Mutations in a minibinder against CasD

The target was the CRISPR system CASCADE complex protein CasD from Thermodesulfobacteriota.

Target sequence: MCAETVCLAIRLEGPLQAWGSASQYNRRLTDLLPSRSAVTGMLCAALGLGRGSTEETDFLREMTGVRMLAVVVPRRMGGTALPVRRLEDYHTVQDTAKADGGLKDCHITRRQYLLDAAFRVFLSGSRALLEKAGAALQDPVWGLWLGRKSCIPTAPVFAGIFADEQAAIAACVPEGLDGCLRSRDALSFAEGTDSVADMPLSFASSARAFALRRVRLDHGDEDAS

Starting binder sequence: GVRIRTVDEAFEFARNNRDLEFFFMFFLQIQDDDDEFDEEDRNLEEYLRNAELVREYDINYQGNRILWLIFEGRNSRGRIGYIVFQFTLPQ

Co-folded model of the target and the binder:
């Protein structure tokens, strides 16, 4: 018999990722990981759900029953782990090059970006919901970005559907979670280490709303310091 | 195919291909959590003088061919800057 719950694994890899905002001026470690709202928003884009639509509202409600684990993994080139760099955006010019080669239309944004970061995200919950989301990630209706439009994935975002989180981790993080910075949805306030206002209730432009999410942040190991 | 190895060549390619969609981005690396950058740190020209290509990607994603060129440079204070060109190329 098919299990009623599964784990959807997501791969977030690319040269640039942007999960922070200007409000993360004095950032915490939780701000270096993909947020629940960003991952859920990516699924909405893959499914083609219009902002504020009934379909989006229903999807956001269903997602509240899904548990999320986000894991920082090394991004490798030629077997070498790339060091992650934190960057501050000073100039961004989109669309066209100027005829004189200069940068005439500068935009100062002061957004935070990550260079050479990689993540694995694991969503555990309803089989019907997560298989639909997984299929959409394989054939997305709208573009998928790693936070911002300039941050395009270099590897497939869909990493698989697995019987449970353990199976997903074994397949997607074969060296295990030890030593990895990671954030997991907490089952209770006391099990959590941090609260993040990133559980999306509405993405409608006139009624954006987010609830607090309690998470447990693990840094790997005190002996690693 | 396109062969770009220097920042000057990347700017020349952008000038010669004005109809291409592209991003140009300049970043400063945060080396300490409380780093703050002043006007001198943001002087792009200092980084361009010694910029070297450190990453290049030429990929197909969702029906688009994307070329990334990522350059690393330094200013006289030892700040590290990244200069990124991202072009959407014809198939």
């Amino acid at each position: 018999m098919c299990a009623e719950t599964v784990c959807l694994a997501i791969r977030l890899e690319g040269p640039l990722q942007a999960w922070g905002s200007a409000s993360q001026y004095n950032r915490r470690l939780t701000d270096l990981l993909p947020s629940r709202s960003a991952v859920t928003g990516m699924l909405c884009a893959a499914l083609g759900l219009g902002r504020g639509s009934t379909e989006e509202t229903d999807f956001l409600r269903e997602m509240t029953g899904v548990r999320m684990l986000a894991v920082v993994v090394p991004r490798r080139m030629g077997g070498t782990a790339l060091p992650v760099r934190r960057l501050e955006d000073y100039h961004t010019v989109q669309d066209t090059a100027k005829a004189d080669g200069g940068l005439k239309d500068c935009h100062i944004t002061r957004r935070q970006y990550l260079l050479d970061a990689a993540f694995r995200v694991f969503l555990s919950g309803s089989r019907a919901l997560l298989e639909k989301a997984g299929a959409a990630l394989q054939d997305p209706v709208w573009g998928l970005w790693l936070g911002r439009k300039s941050c395009i994935p270099t590897a497939p975002v869909f990493a698989g559907i697995f019987a449970d989180e353990q199976a997903a981790i074994a397949a997607c993080v074969p060296e295990g979670l030890d030593g990895c910075l990671r954030s997991r949805d907490a089952l209770s306030f006391a099990e959590g280490t941090d609260s993040v206002a990133d559980m999306p209730l509405s993405f409608a432009s006139s009624a954006r709303a987010f609830a607090l999410r309690r998470v447990r942040l693990d840094h790997g190991d005190e002996d690693a310091s | 195919g396109v062969r770009i190895r220097t920042v000057d060549e990347a700017f020349e390619f952008a000038r010669n291909n004005r109809d291409l969609e592209f991003f140009f981005m300049f970043f400063l690396q945060i080396q300490d959590d409380d780093d703050e950058f002043d006007e001198e740190d943001r002087n792009l020209e200092e980084y361009l003088r010694n910029a070297e290509l450190v990453r290049e990607y030429d990929i197909n994603y969702q029906g688009n061919r994307i070329l990334w060129l990522i350059f690393e440079g330094r200013n006289s204070r030892g700040r590290i800057g990244y200069i990124v060109f991202q072009f959407t190329l014809p198939q």

All structures and effects described here were computed rather than measured, and real binding may differ.

The first mutant combined R42F with R55S and was predicted to bind far more weakly than the starting design, which remained the template. Binder R55 had formed a salt bridge with target D116 and rested against L82, whereas serine offered only a hydrogen bond to D116. Binder F42 kept the contact with target Y90 and added C106. The loss of R55 seemed the likelier cause, although neither mutation was tested alone.

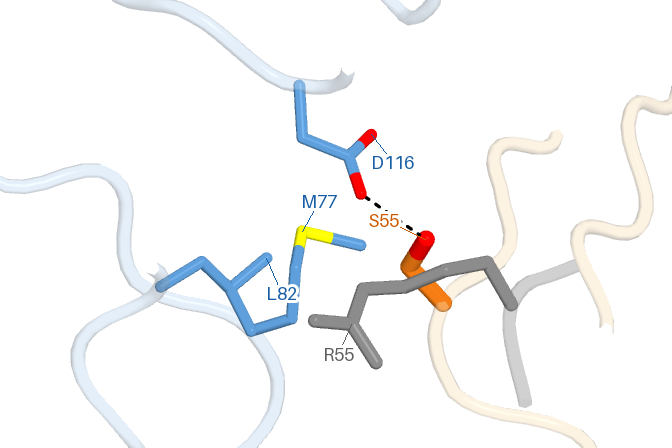
R55S is shown with the old side chain in gray, the new one in orange, and target M77, L82 and D116 in blue. Each close-up shows one of several predicted models, with close polar atoms joined by dashes; the text counts only contacts that most of the models share.

With R18V, R55A and Q62E, computed binding went down. Binder positions 18 and 62 only grazed the target before and after. Alanine at 55 could neither pair with target D116 nor reach L82, which suggested that both the charge and the long side chain of arginine were useful.

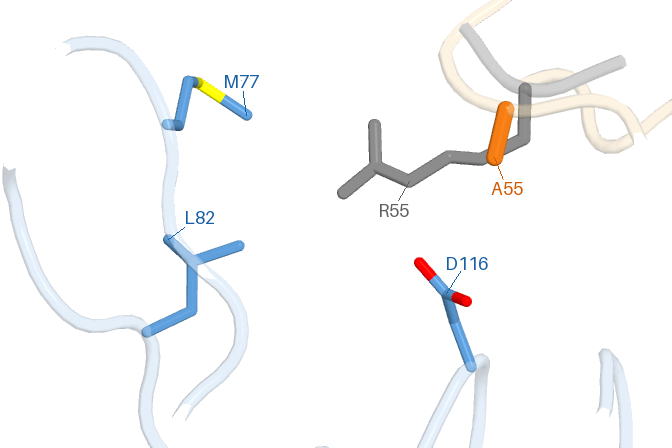
R55A is shown with target M77, L82 and D116.

F23I and Y61G together left predicted affinity about the same, and the template was retained. Binder I23 kept the contact with target Q94 but lost K149 and S150, while G61 gave up the packing against target I152 and P153. New contacts elsewhere, including a hydrogen bond from binder Q62 to the backbone of target L144, may have compensated.

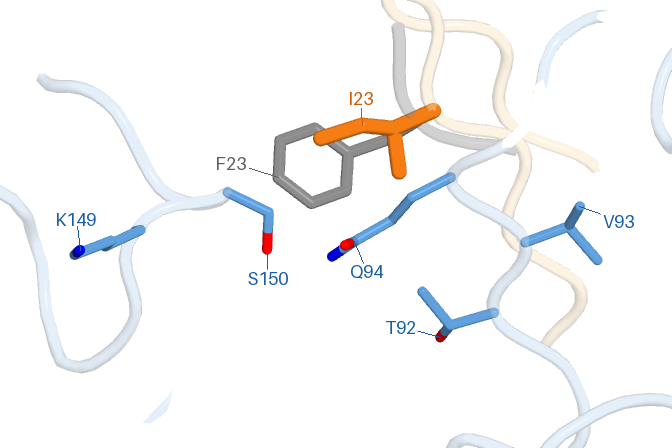
F23I is shown with target Q94, K149 and S150.

The pair I30W and F37E was expected to reduce affinity. Binder I30 had lain against target R27, R86, L87 and E88, and the bulkier tryptophan kept only the first two. Binder E37 lost the contact that phenylalanine had made with target E88. Both mutations thus removed packing from the same glutamate, a plausible source of the decline.

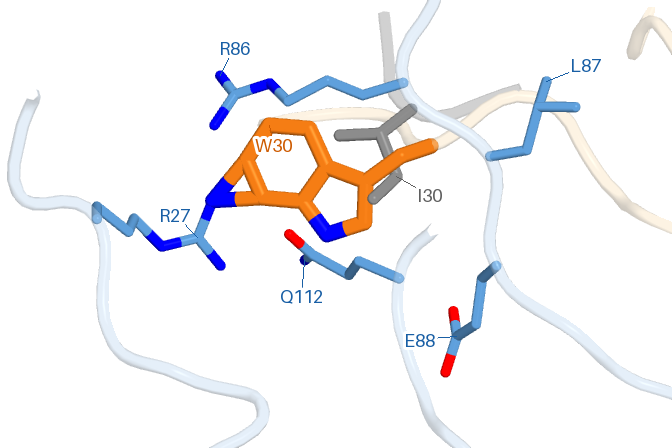
I30W is shown with target R27, R86, L87 and E88.

A mutant carrying F23Q and I30P was inferior by the score. Proline has no amide hydrogen to donate, and the backbone hydrogen bond between binder position 30 and target R86 disappeared. Binder Q23 merely brushed the target where phenylalanine had packed. Either loss could have contributed.

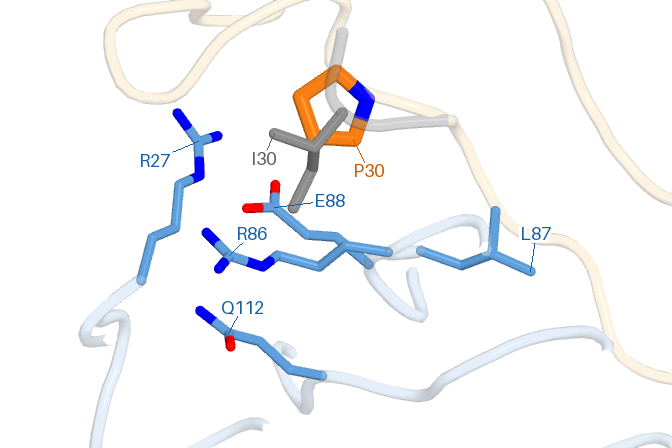
I30P is shown with target R27, R86, L87 and E88.

F27L with R42Y was expected to enhance affinity, and this mutant became the template. In the binder's first strand, L27 still fitted against target L16, L87, D89 and Y113, so an aromatic ring appeared unnecessary there. Binder Y42 kept the contact with target Y90 while removing a positive charge from beside R110. Relief of that repulsion, a better fit of leucine, or both may have helped. Binder Q86 also gained a hydrogen bond to the backbone of target S150.

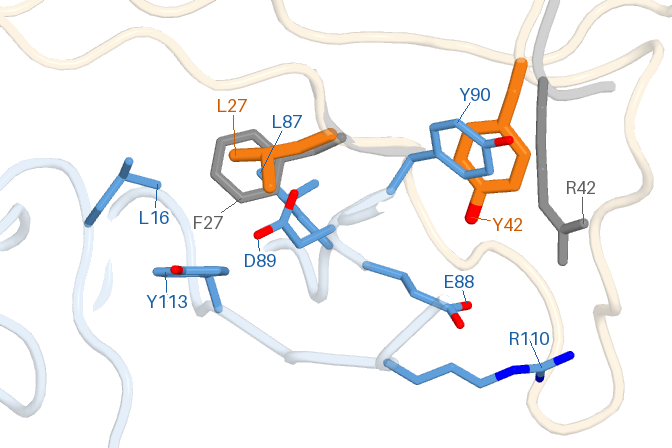
F27L and R42Y are shown with target L16, L87, Y90, R110 and Y113.

When I30A and W68M were introduced into this template, computed binding went down. In the binder's third strand, W68 had spanned target P15, L16, S150, C151 and I152, but methionine reached only P15. Binder A30 preserved the backbone bond to target R86 but lost contact with E88. The smaller side chains probably covered too little surface.

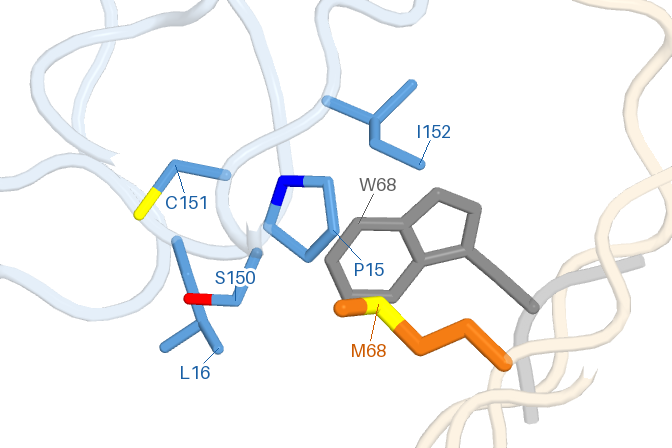
W68M is shown with target P15, L16, S150, C151 and I152.

Q29E, Q62M and V84I made no appreciable difference to predicted affinity and were not carried forward. Binder E29 replaced a hydrogen bond to target R85 with a salt bridge, M62 met target G143, and I84 touched target L16 as valine had. A salt bridge need not improve on a hydrogen bond, since charged groups pay more to shed water.

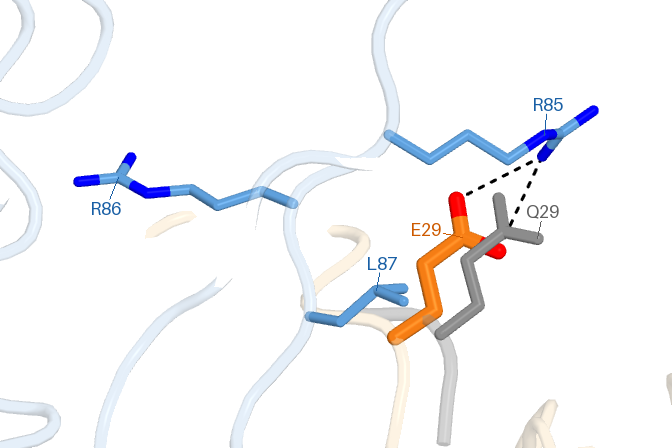
Q29E is shown with target R85, R86 and L87.

The mutant with M25F and R55K was predicted to bind much more weakly. Binder K55 preserved the salt bridge with target D116 but lost arginine's packing against M77. Binder F25 stayed against target L16 and Y113, while the binder's W68 and V84 both lost contact with L16. The rigid ring may have displaced its neighbors, and lysine may have been an incomplete substitute for arginine, but the two effects could not be separated.

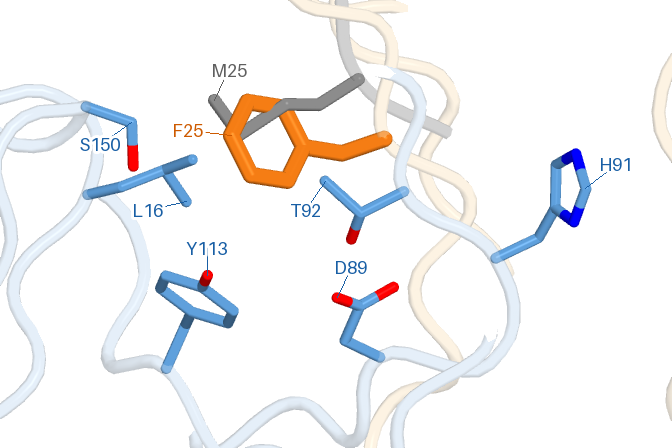
M25F is shown with target L16, T92, Y113 and S150.

I30D and V84M were together expected to reduce affinity. Binder D30 gained a salt bridge with target R27, but placed a negative charge beside E88, where isoleucine had supplied nonpolar packing. Binder M84 maintained the contact with target L16. Repulsion and lost packing at position 30 plausibly outweighed the new ion pair.

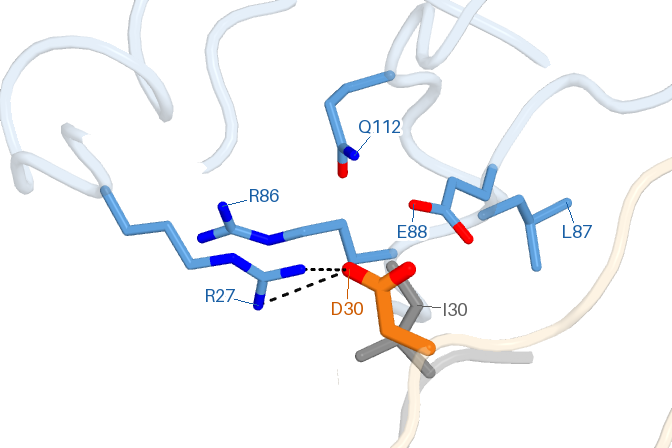
I30D is shown with target R27, R86 and E88.

Computed binding was essentially unchanged by Y82F, V84I and Q86I, all in the binder's fourth strand, so the template stood. Binder F82 lay against target R85 instead of hydrogen bonding to it, and I86 made a similar exchange at target S150. Binder I84 still met target L16. Nonpolar contact apparently served about as well as the polar bonds it replaced.

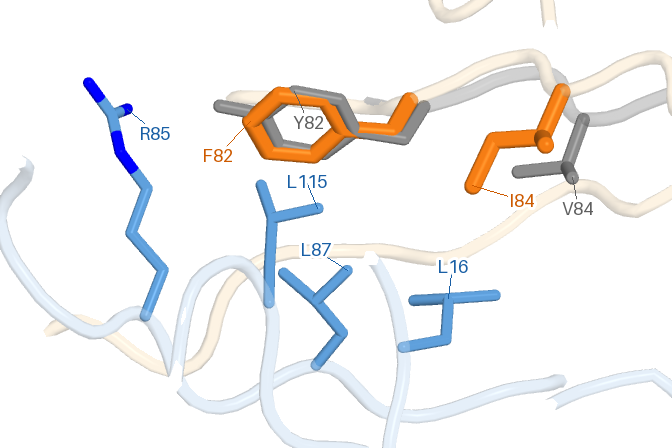
Y82F and V84I are shown with target L16, R85, L87 and L115.

The combination of F23Y, L28K and D34G was far inferior by the score. Binder K28 kept its backbone bond to target E88 and added a salt bridge, Y23 still touched target S150, and position 34 remained at the fringe of target R27. Elsewhere, binder D33 lost a backbone hydrogen bond to target R27, perhaps because glycine loosened the loop. The contacts did not account for so large a drop.

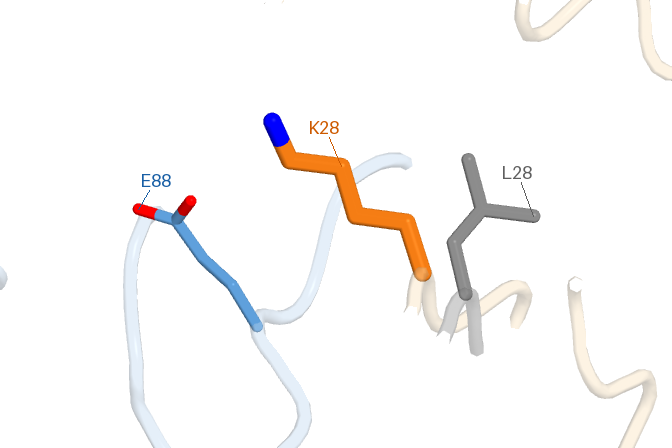
L28K is shown with target E88.

F26E and Y61F gave a mutant predicted to bind more weakly. Binder E26 gained backbone hydrogen bonds with target Y90 and H91. Binder F61 added packing against target L144 and W145 but, lacking the hydroxyl, lost the hydrogen bond to the L144 backbone. That loss or the cost of desolvating glutamate may have mattered, though the contacts gave no clear explanation.

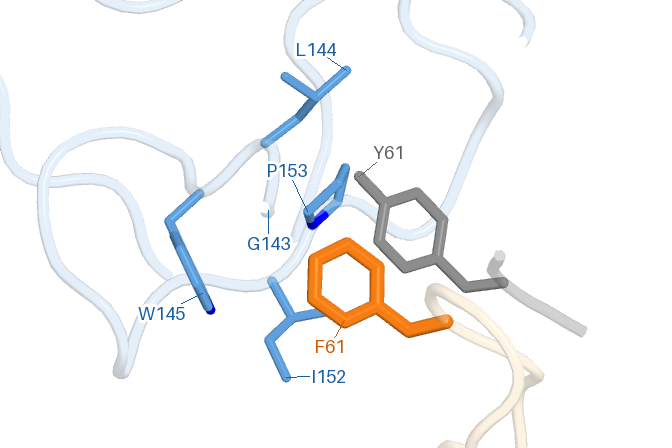
Y61F is shown with target L144, W145, I152 and P153.

With W68Y, Y82F and Q86I, computed binding went up, and all three mutations entered the template. Binder Y68 remained against target P15 and L16 and formed a hydrogen bond to the backbone of S150. Binder I86 gave up glutamine's bond to that backbone and packed against the serine instead, while F82 lay against target R85, L87 and L115. Because Y82F and Q86I had been neutral alongside V84I, the gain probably involved Y68, perhaps in cooperation with I86.

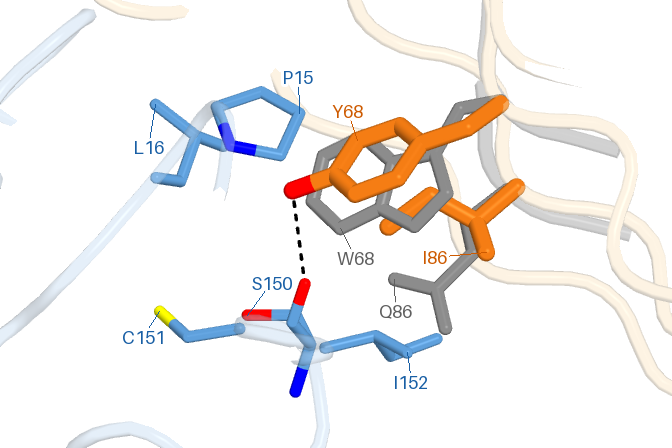
W68Y and Q86I are shown with target P15, L16 and S150.

Relative to the new template, F22T, Q31L and R55S were expected to reduce affinity. Binder T22 only skimmed the target, and position 31 made no lasting contact with either side chain. Binder S55 lost both the salt bridge with target D116 and the packing against M77, again pointing to the value of arginine.

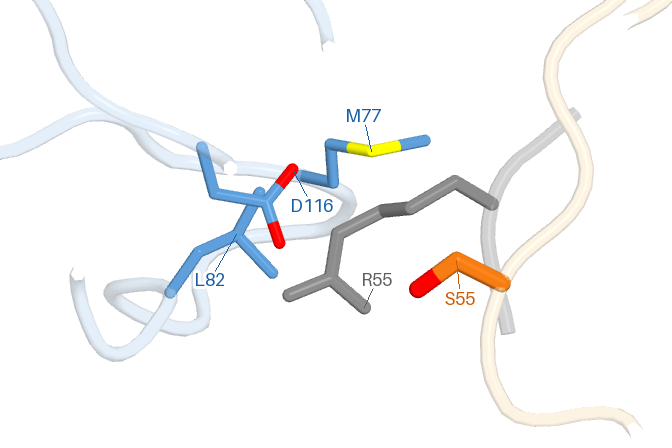
R55S is shown with target M77, L82 and D116.

The mutant bearing D8E, F26L and Q29E was about level with the template by the score and was not adopted. Binder position 8 lay outside the interface, and position 26 had only glancing contact before and after. Binder E29 again formed a salt bridge with target R85 without evident benefit.

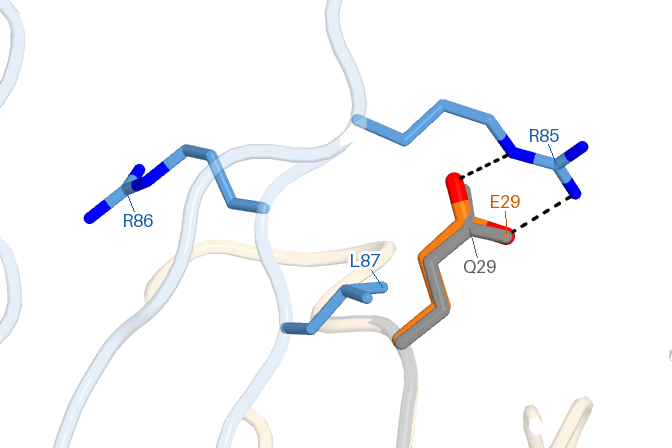
Q29E is shown with target R85, R86 and L87.

Computed binding went down sharply with L27V, D34N and Y42F. Binder V27 still touched target L87 and D89 and added E88, but no longer reached L16 or Y113, which both leucine and phenylalanine had contacted. Binder F42 stayed against target Y90, and N34 made no stable contact. Valine was probably too short, although the other mutations could have shared in the effect.

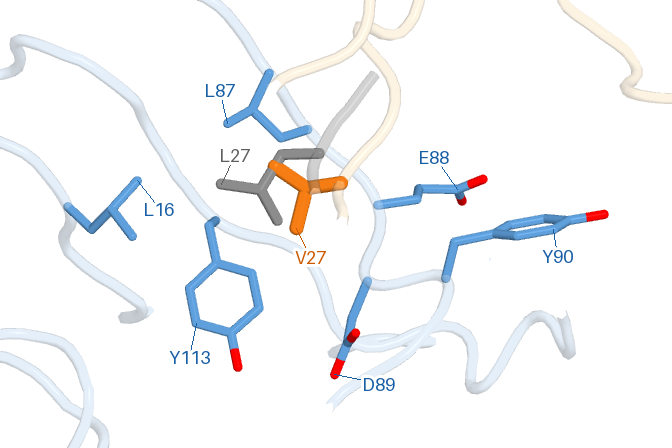
L27V is shown with target L16, L87, D89 and Y113.

The best design carried F27L, R42Y, W68Y, Y82F and Q86I. It was predicted to bind far more tightly than the starting design, and its interface was modelled with confidence.

Final binder sequence: GVRIRTVDEAFEFARNNRDLEFFFMFLLQIQDDDDEFDEEDYNLEEYLRNAELVREYDINYQGNRILYLIFEGRNSRGRIGFIVFIFTLPQ

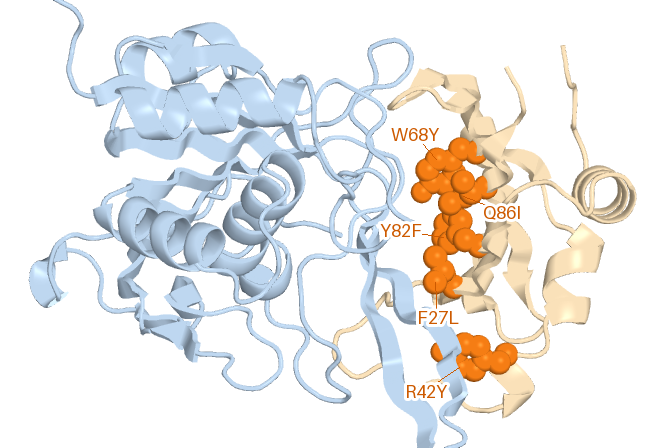
The final complex is shown with the target in pale blue, the binder in pale orange, and side chains that differ from the start as orange spheres.

The predictions favored a binder whose first strand and following loop paired with the target's backbone, binder L28 with target E88 and binder I30 with target R86. Around target L16, L87 and Y113, they favored hydrophobic side chains of suitable reach: methionine at binder position 25, leucine at 27, an aromatic ring at 82 and valine or isoleucine at 84. Binder tyrosines at 61 and 68 combined packing with hydrogen bonds to the backbone of target L144 and S150, and binder I86 packed against that serine. Arginine was preferred at binder position 55, opposite target D116 and M77, isoleucine at 30, and an uncharged tyrosine at 42, beside target Y90.

Since mutations came in groups, what to avoid could only be inferred. Every mutant that replaced binder R55 or I30 was predicted to bind more weakly, as were those with phenylalanine at 25, valine at 27 or methionine at 68. Mutants that added salt bridges at binder positions 28, 29 or 30 brought no computed gain. Overall, the predictions favored preserved backbone pairing and well-fitted packing over additional charge.